Client: A lone tryptophan sits in a loop at the binding site of my target, the UPF0250 protein Kkor_0335 from Kangiellaceae. How does my nanobody meet it?

The target sequence is: MTQNYDRDELWQFPCEICFKVMAVNRDGIDMEVAEVVNRHAPNDYSPASKLSRDGNYVSLSFMVVVETKEQVDAMYREVFTVEGVKMTL

The starting nanobody is: EVQLLESGGGEVQPGGSLRLSCAASGFISDYNVMSWYRQAPGKQREWVSTINFLGDTFYAESVKGRFTISRDNAKNTLYLQMSSLRAEDTAVYYCAKSYPGSSLEPDDVWSWGQGTLVTVKP

A model of the two together, with the target as the first chain:
Amino acid sequence: MTQNYDRDELWQFPCEICFKVMAVNRDGIDMEVAEVVNRHAPNDYSPASKLSRDGNYVSLSFMVVVETKEQVDAMYREVFTVEGVKMTL
Amino acid sequence: EVQLLESGGGEVQPGGSLRLSCAASGFISDYNVMSWYRQAPGKQREWVSTINFLGDTFYAESVKGRFTISRDNAKNTLYLQMSSLRAEDTAVYYCAKSYPGSSLEPDDVWSWGQGTLVTVKP
């Protein structure tokens, strides 16, 4: 499944998306965010992580196959229950 | 292709307020992420604020508490309310459209507006 973004089109499910989260760089943040992702899109997803220049933040990126808009919305909202999550992209 | 057109820039005294608008000529969908960036003379374009497709808002530390991003999907318009303006806020402000999962780097923006100049007089 490829990512199904276009600049002006609606989501076409099922599709693969890049779910990207900016968070405080703390122990366990990657696993806690992954747990949210895998609960909403059941699989064994692991993030690619990238530290900010000063090391205080981490970008966590997941390539996730999603089947509904409701699944995406729920994942985006629930990730903020993880302490230290600052932004979704 | 959507086109973005900023307006509302101008000159203001320190401590003043301005409201920027960004009109989109095309469809803004449920999955669009909209942002404001700014570029001061001689500096790199920097991220200011983002509103995601769910309406969550995010701000650069330098503007947090002073700027408010919002969108009106019925009017196809993005706003930036700026208050407590300072000289360092002087810049050309750009409206930007991107998709979920894009970074904040300017190279990952899909559509830019022309920009609107904000000048905060010393």

Consultant: All structures and binding outcomes here are computed from predicted interfaces, and none is measured. Numbering runs sequentially along each chain, without an antibody scheme.

That tryptophan, Trp11, contacts binder Tyr31 in CDR1 and Phe53 in CDR2. Binder Phe53 and Leu54 lie against the target helix around Tyr76, while binder Trp47, Phe58 and Leu104 gather around target Met87. Binder Asn52 hydrogen-bonds to target Thr88, and binder Gly101 pairs backbone to backbone with target Leu89. Every change is in the binder, and each candidate is compared with the parent sequence, the best design so far.

Client: What does D30A/Y31F/G101M do, across CDR1 and CDR3?

Consultant: Predicted affinity falls, so the start remains the parent sequence. Binder Asp30 has no stable partner, but Tyr31 lies against target Glu9, Leu10 and Trp11. Removing its hydroxyl could matter, as could crowding the backbone bond of Gly101. The candidate has no reliable placement to tell these apart.

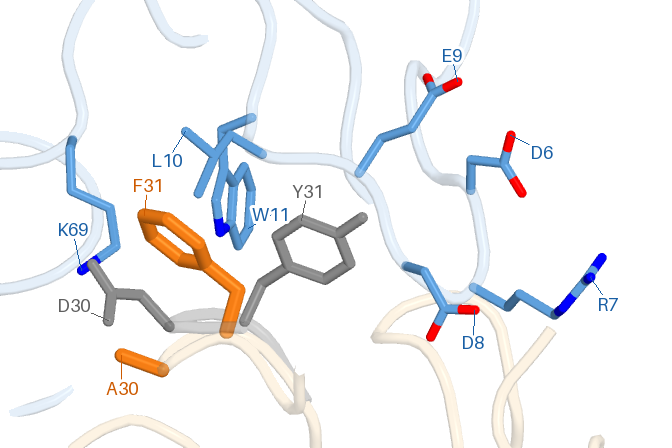
Y31F and D30A are overlaid on the parent pose near target Glu9, Leu10 and Trp11, with old side chains gray, new ones orange and target residues blue. Throughout, dashed lines are the polar contacts of just the one model drawn; the text goes by what most predictions agree on, which may be fewer bonds.

Client: And L54T/W110D, in CDR2 and CDR3?

Consultant: This pair scores above the parent sequence and is carried forward. Binder Leu54 touches target Asp73, Tyr76 and Arg77, whereas the smaller threonine reaches only Tyr76. Position 110 has no lasting contact either way, and binder Tyr99 and Pro100 lose target Asp6 and Tyr5, respectively. These contacts don't explain the gain.

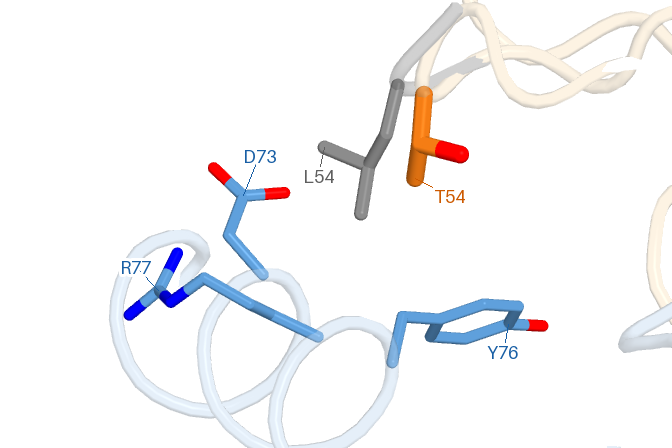
L54T is shown beside target Asp73, Tyr76 and Arg77.

Client: What about N52Q/D56S/L104Y, in the same loops?

Consultant: The modelled interaction gets much weaker, and the changes are dropped. No dependable pose emerges. Binder Asp56 only grazes target Phe80, so likelier causes are the longer glutamine disturbing the bond to target Thr88, or tyrosine fitting poorly where leucine meets target Met87 and Leu89.

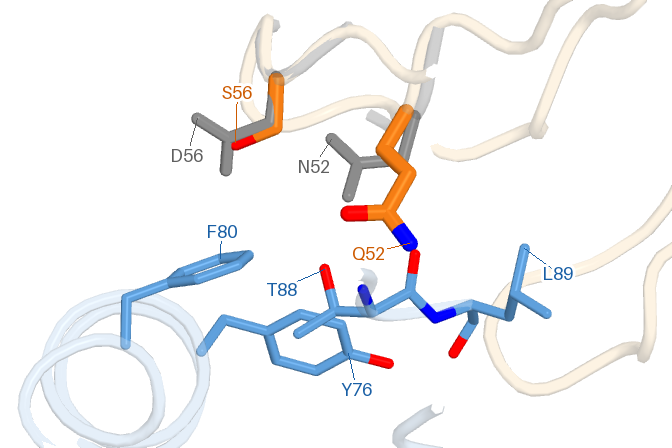
N52Q and D56S are overlaid on the parent pose near target Phe80 and Thr88.

Client: How does T50S/Y99L/S102R fare, again in CDR2 and CDR3?

Consultant: It scores far below the parent sequence, which stays. There, binder Thr50 brushes target Leu89, Ser102 brushes target Lys20 and Leu89, and Tyr99 has no consistent partner. A bulky, positive arginine near Lys20 might be unwelcome, but the candidate's placement is too uncertain to say.

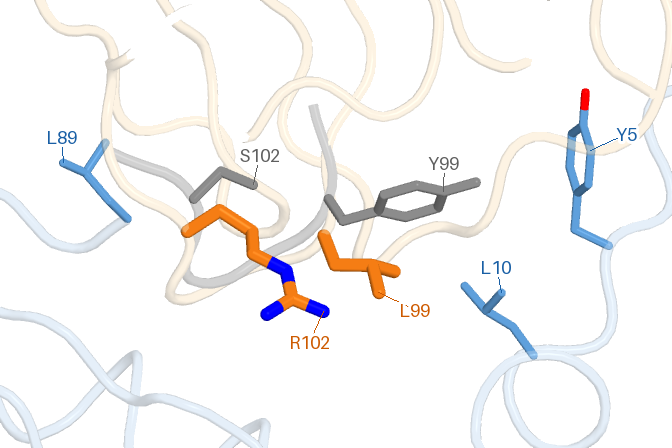
Y99L and S102R appear with target Tyr5, Leu10 and Leu89.

Client: What happens with F27L/S29M/Y31F, all in CDR1?

Consultant: The set is predicted to be deleterious and isn't kept. Position 27 trades packing against target Asp6 for a glancing touch on Tyr5, and position 29 loses its light contact with target Asp6 and Arg7. Binder Phe31 retains target Leu10 and Trp11 but loses Lys69. Gains elsewhere, including binder Ile28 against target Leu10, apparently don't compensate.

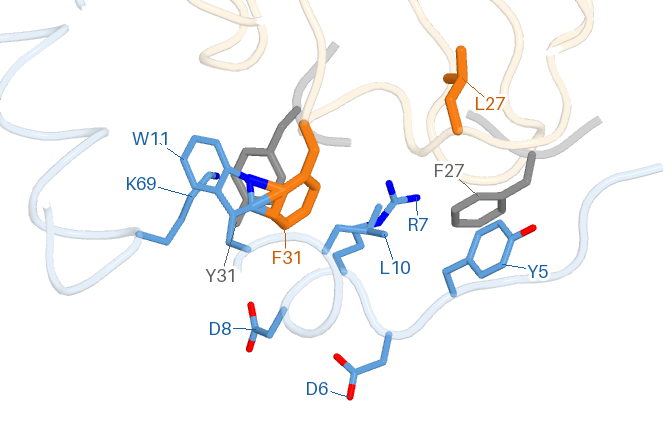
Y31F and F27L appear with target Tyr5, Asp6, Leu10, Trp11 and Lys69.

Client: And F27W/F58W, in CDR1 and CDR2?

Consultant: Predicted affinity falls sharply, so both phenylalanines stay. Binder Phe27 rests against target Asp6, and Phe58 against target Phe80 and Met87. The larger tryptophan may not fit one of these places, though there is no trustworthy pose to show which.

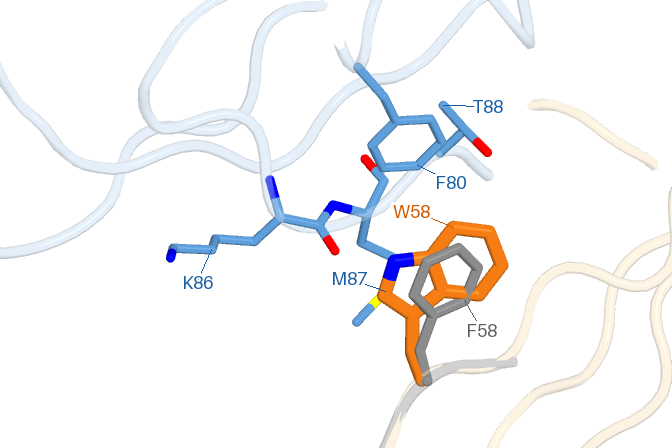
F58W is overlaid on the parent pose beside target Phe80 and Met87.

Client: What does N52Y do by itself in CDR2?

Consultant: It is predicted to be strongly deleterious, and Asn52 is retained. Its small amide hydrogen-bonds to target Thr88, while the tyrosine candidate cannot be placed with confidence. A large ring probably cannot reproduce that short polar contact.

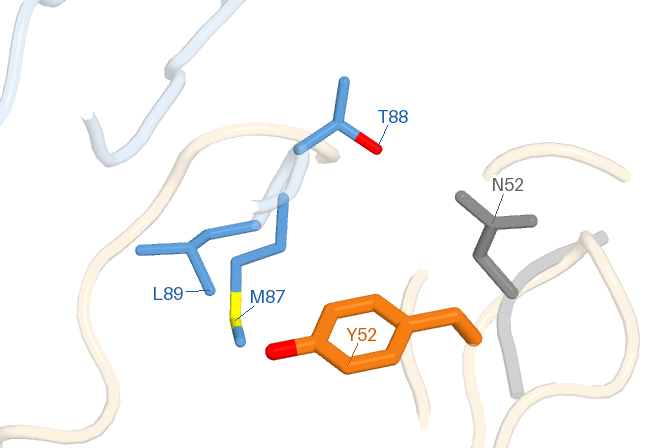
N52Y is shown with target Met87, Thr88 and Leu89.

Client: And N32Y, in CDR1?

Consultant: Predicted affinity rises, and Tyr32 joins the parent sequence. The asparagine has no persistent target contact, whereas the ring reaches target Leu10, plausibly burying more hydrophobic surface. Contact with target Lys69 also passes from binder Tyr31 to Phe53.

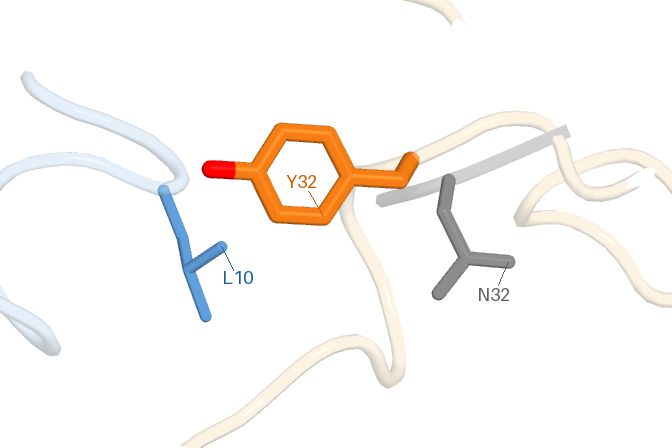
N32Y is shown beside target Leu10.

Client: What about D30E/T54L/S98R, one change in each CDR?

Consultant: The modelled interaction gets much stronger, and all three carry forward. Restored Leu54 again spans target Asp73, Tyr76 and Arg77. Position 30 exchanges a backbone hydrogen bond to target Trp11 for a light touch on Lys69, and position 98, previously unengaged, just reaches target Leu89. Binder Tyr31 also gains target Phe13 and Lys69, while binder Leu104 loses target Met87. Fuller coverage of the helix may help, but no change is isolated, and leucine's earlier removal was also part of a gain.

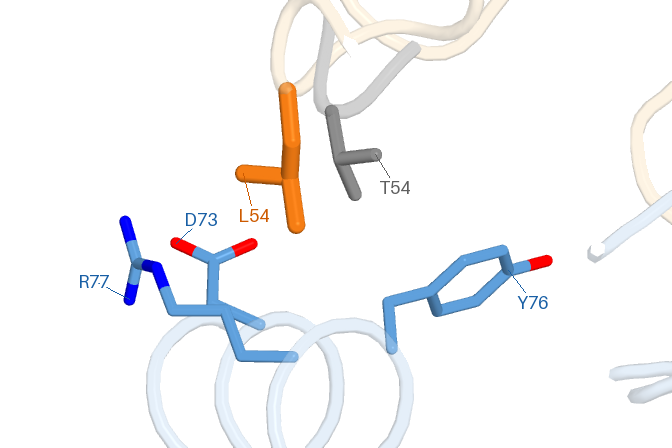
T54L appears with target Asp73, Tyr76 and Arg77.

Client: How does G101I do in CDR3?

Consultant: It scores far below the parent sequence, so glycine stays. The Gly101 backbone hydrogen-bonds to target Lys20 and to the backbone of Leu89. Such a close approach probably leaves no room for a bulky side chain. Like the earlier candidate with methionine here, this one lacks a reliable pose.

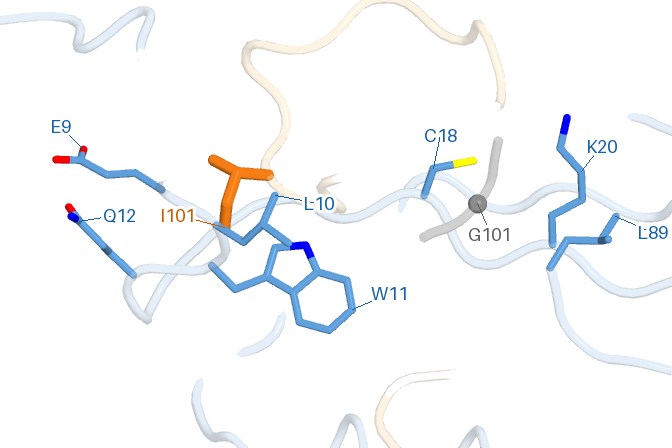
G101I is overlaid on the parent pose near target Lys20 and Leu89.

Client: And F58M/S102I, in CDR2 and CDR3?

Consultant: Predicted affinity falls steeply, and neither is adopted. Flexible methionine replaces the flat ring lying against target Phe80 and Met87, while isoleucine adds bulk where serine skims target Lys20 and Leu89. Either could be responsible, and the new contacts are uncertain.

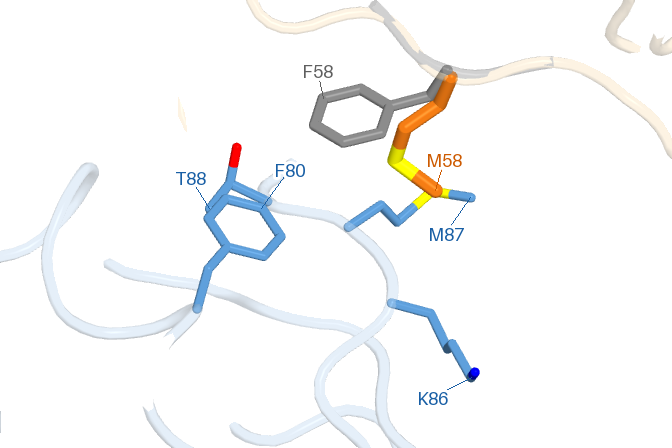
F58M is overlaid on the parent pose near target Phe80 and Met87.

Client: What comes of F58Y/D110W, in those same loops?

Consultant: The modelled interaction gets far weaker, leaving the parent sequence in place. Binder Tyr58 keeps the ring's packing and even adds hydrogen bonds to target Thr88. Position 110 moves from target Arg7 to Asp8, giving up a potentially favorable charge pairing. Binder Tyr31 loses target Phe13, and binder Leu54 loses target Arg77. Added hydrogen bonds need not pay, since polar groups must shed water to form them, but neither change can be blamed alone.

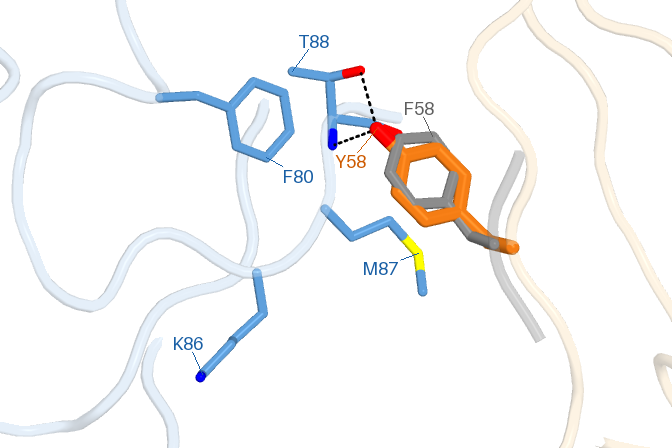
F58Y is shown with target Phe80, Met87 and Thr88.

Client: And Y32G/N52L/L104Y, across all three CDRs?

Consultant: This combination is predicted to be highly deleterious and is set aside. The binder sits differently. Position 32 loses its hold on target Arg7, Asp8 and Leu10 and merely grazes Trp11. Position 52 leaves target Thr88 for Asp73 and Tyr76, and position 104 leaves target Leu89 for a faint contact with Cys18. Losing several anchors together probably explains the shift.

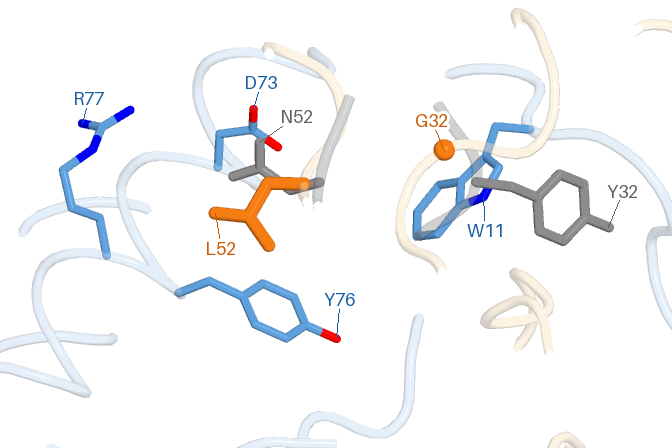
Y32G and N52L appear near target Trp11, Asp73 and Tyr76, with the old binder overlaid on the candidate's pose.

Client: What does Y32W do in CDR1?

Consultant: It is predicted to be roughly neutral, so Tyr32 stays. Tryptophan still lies against target Asp8 and Leu10, but lacks tyrosine's packing with Arg7 and its hydrogen bonds to the Arg7 and Asp8 backbone. That suggests aromatic packing matters more here than those bonds.

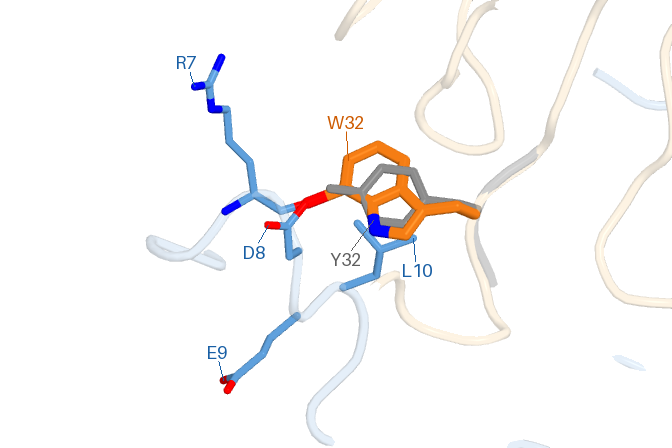
Y32W appears beside target Arg7, Asp8 and Leu10.

Client: How about I28T, also in CDR1?

Consultant: The modelled interaction gets stronger, and Thr28 is kept. Isoleucine has no regular partner, whereas threonine hydrogen-bonds to target Asp8 through both backbone and side chain. A small hydroxyl donor plausibly suits that acidic residue. Binder Tyr32 also gains a hydrogen bond to Asp8, and binder Phe53 regains target Lys69. Binder Tyr31 gains a backbone bond to target Trp11 while losing Leu10, Phe13 and Lys69.

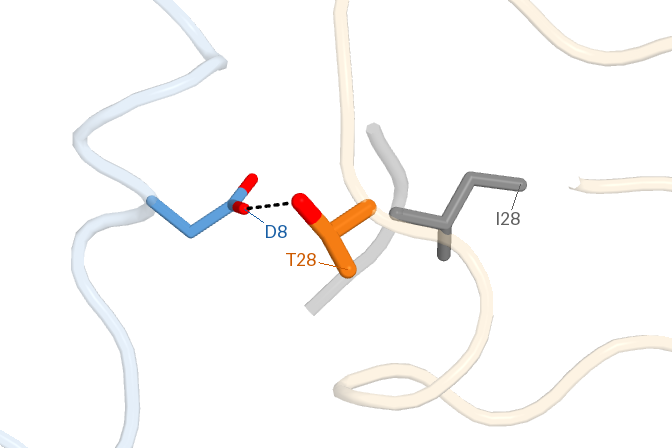
I28T is shown beside target Asp8.

Client: And L104V, in CDR3?

Consultant: Predicted affinity falls a long way, so Leu104 remains. It rests against target Leu89, and the shorter valine may fail to reach, although the candidate has no dependable pose to confirm that.

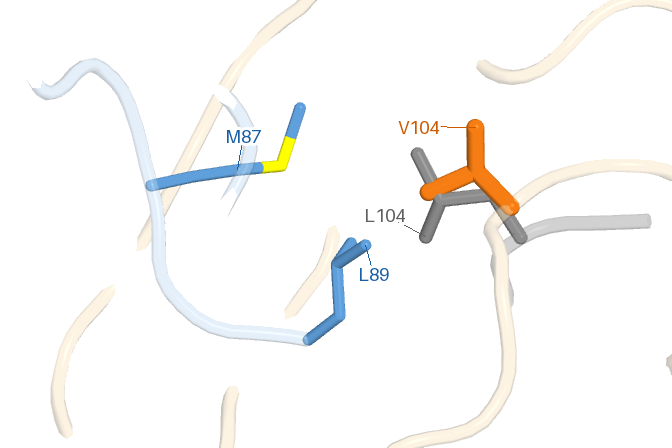
L104V appears with target Met87 and Leu89.

Client: Which design ranks highest overall?

Consultant: The one carrying I28T/D30E/N32Y/S98R/W110D. It has a confidently modelled interface, and its predicted affinity is far above that of the start.

Its sequence is: EVQLLESGGGEVQPGGSLRLSCAASGFTSEYYVMSWYRQAPGKQREWVSTINFLGDTFYAESVKGRFTISRDNAKNTLYLQMSSLRAEDTAVYYCAKRYPGSSLEPDDVDSWGQGTLVTVKP

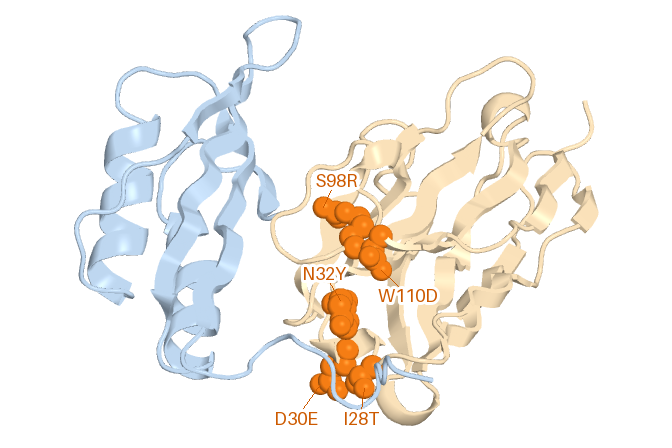
The whole final complex shows the target in pale blue and the binder in pale orange, with side chains that differ from the start as orange spheres.

Client: So what does this target want from a binder?

Consultant: Along the target loop from Asp8 to Trp11, the predictions favor a small hydrogen-bonding threonine at binder position 28 and an aromatic ring at 32, supported by Tyr31, Tyr99 and Pro100. Against the helix, the top design uses hydrophobic Phe53 and Leu54. Its Glu30, Arg98 and Asp110 arrive only in combinations, so their individual worth is unknown.

Around target Met87 to Leu89, the predictions favor a close fit: a short amide at binder position 52, glycine at 101 and leucine at 104, alongside the rings of Trp47 and Phe58. They argue most directly against a large ring at 52, bulk at 101 and a shorter side chain at 104. Every candidate replacing Phe58 also scores far below its parent sequence, though always with another change, so phenylalanine is the safer choice there.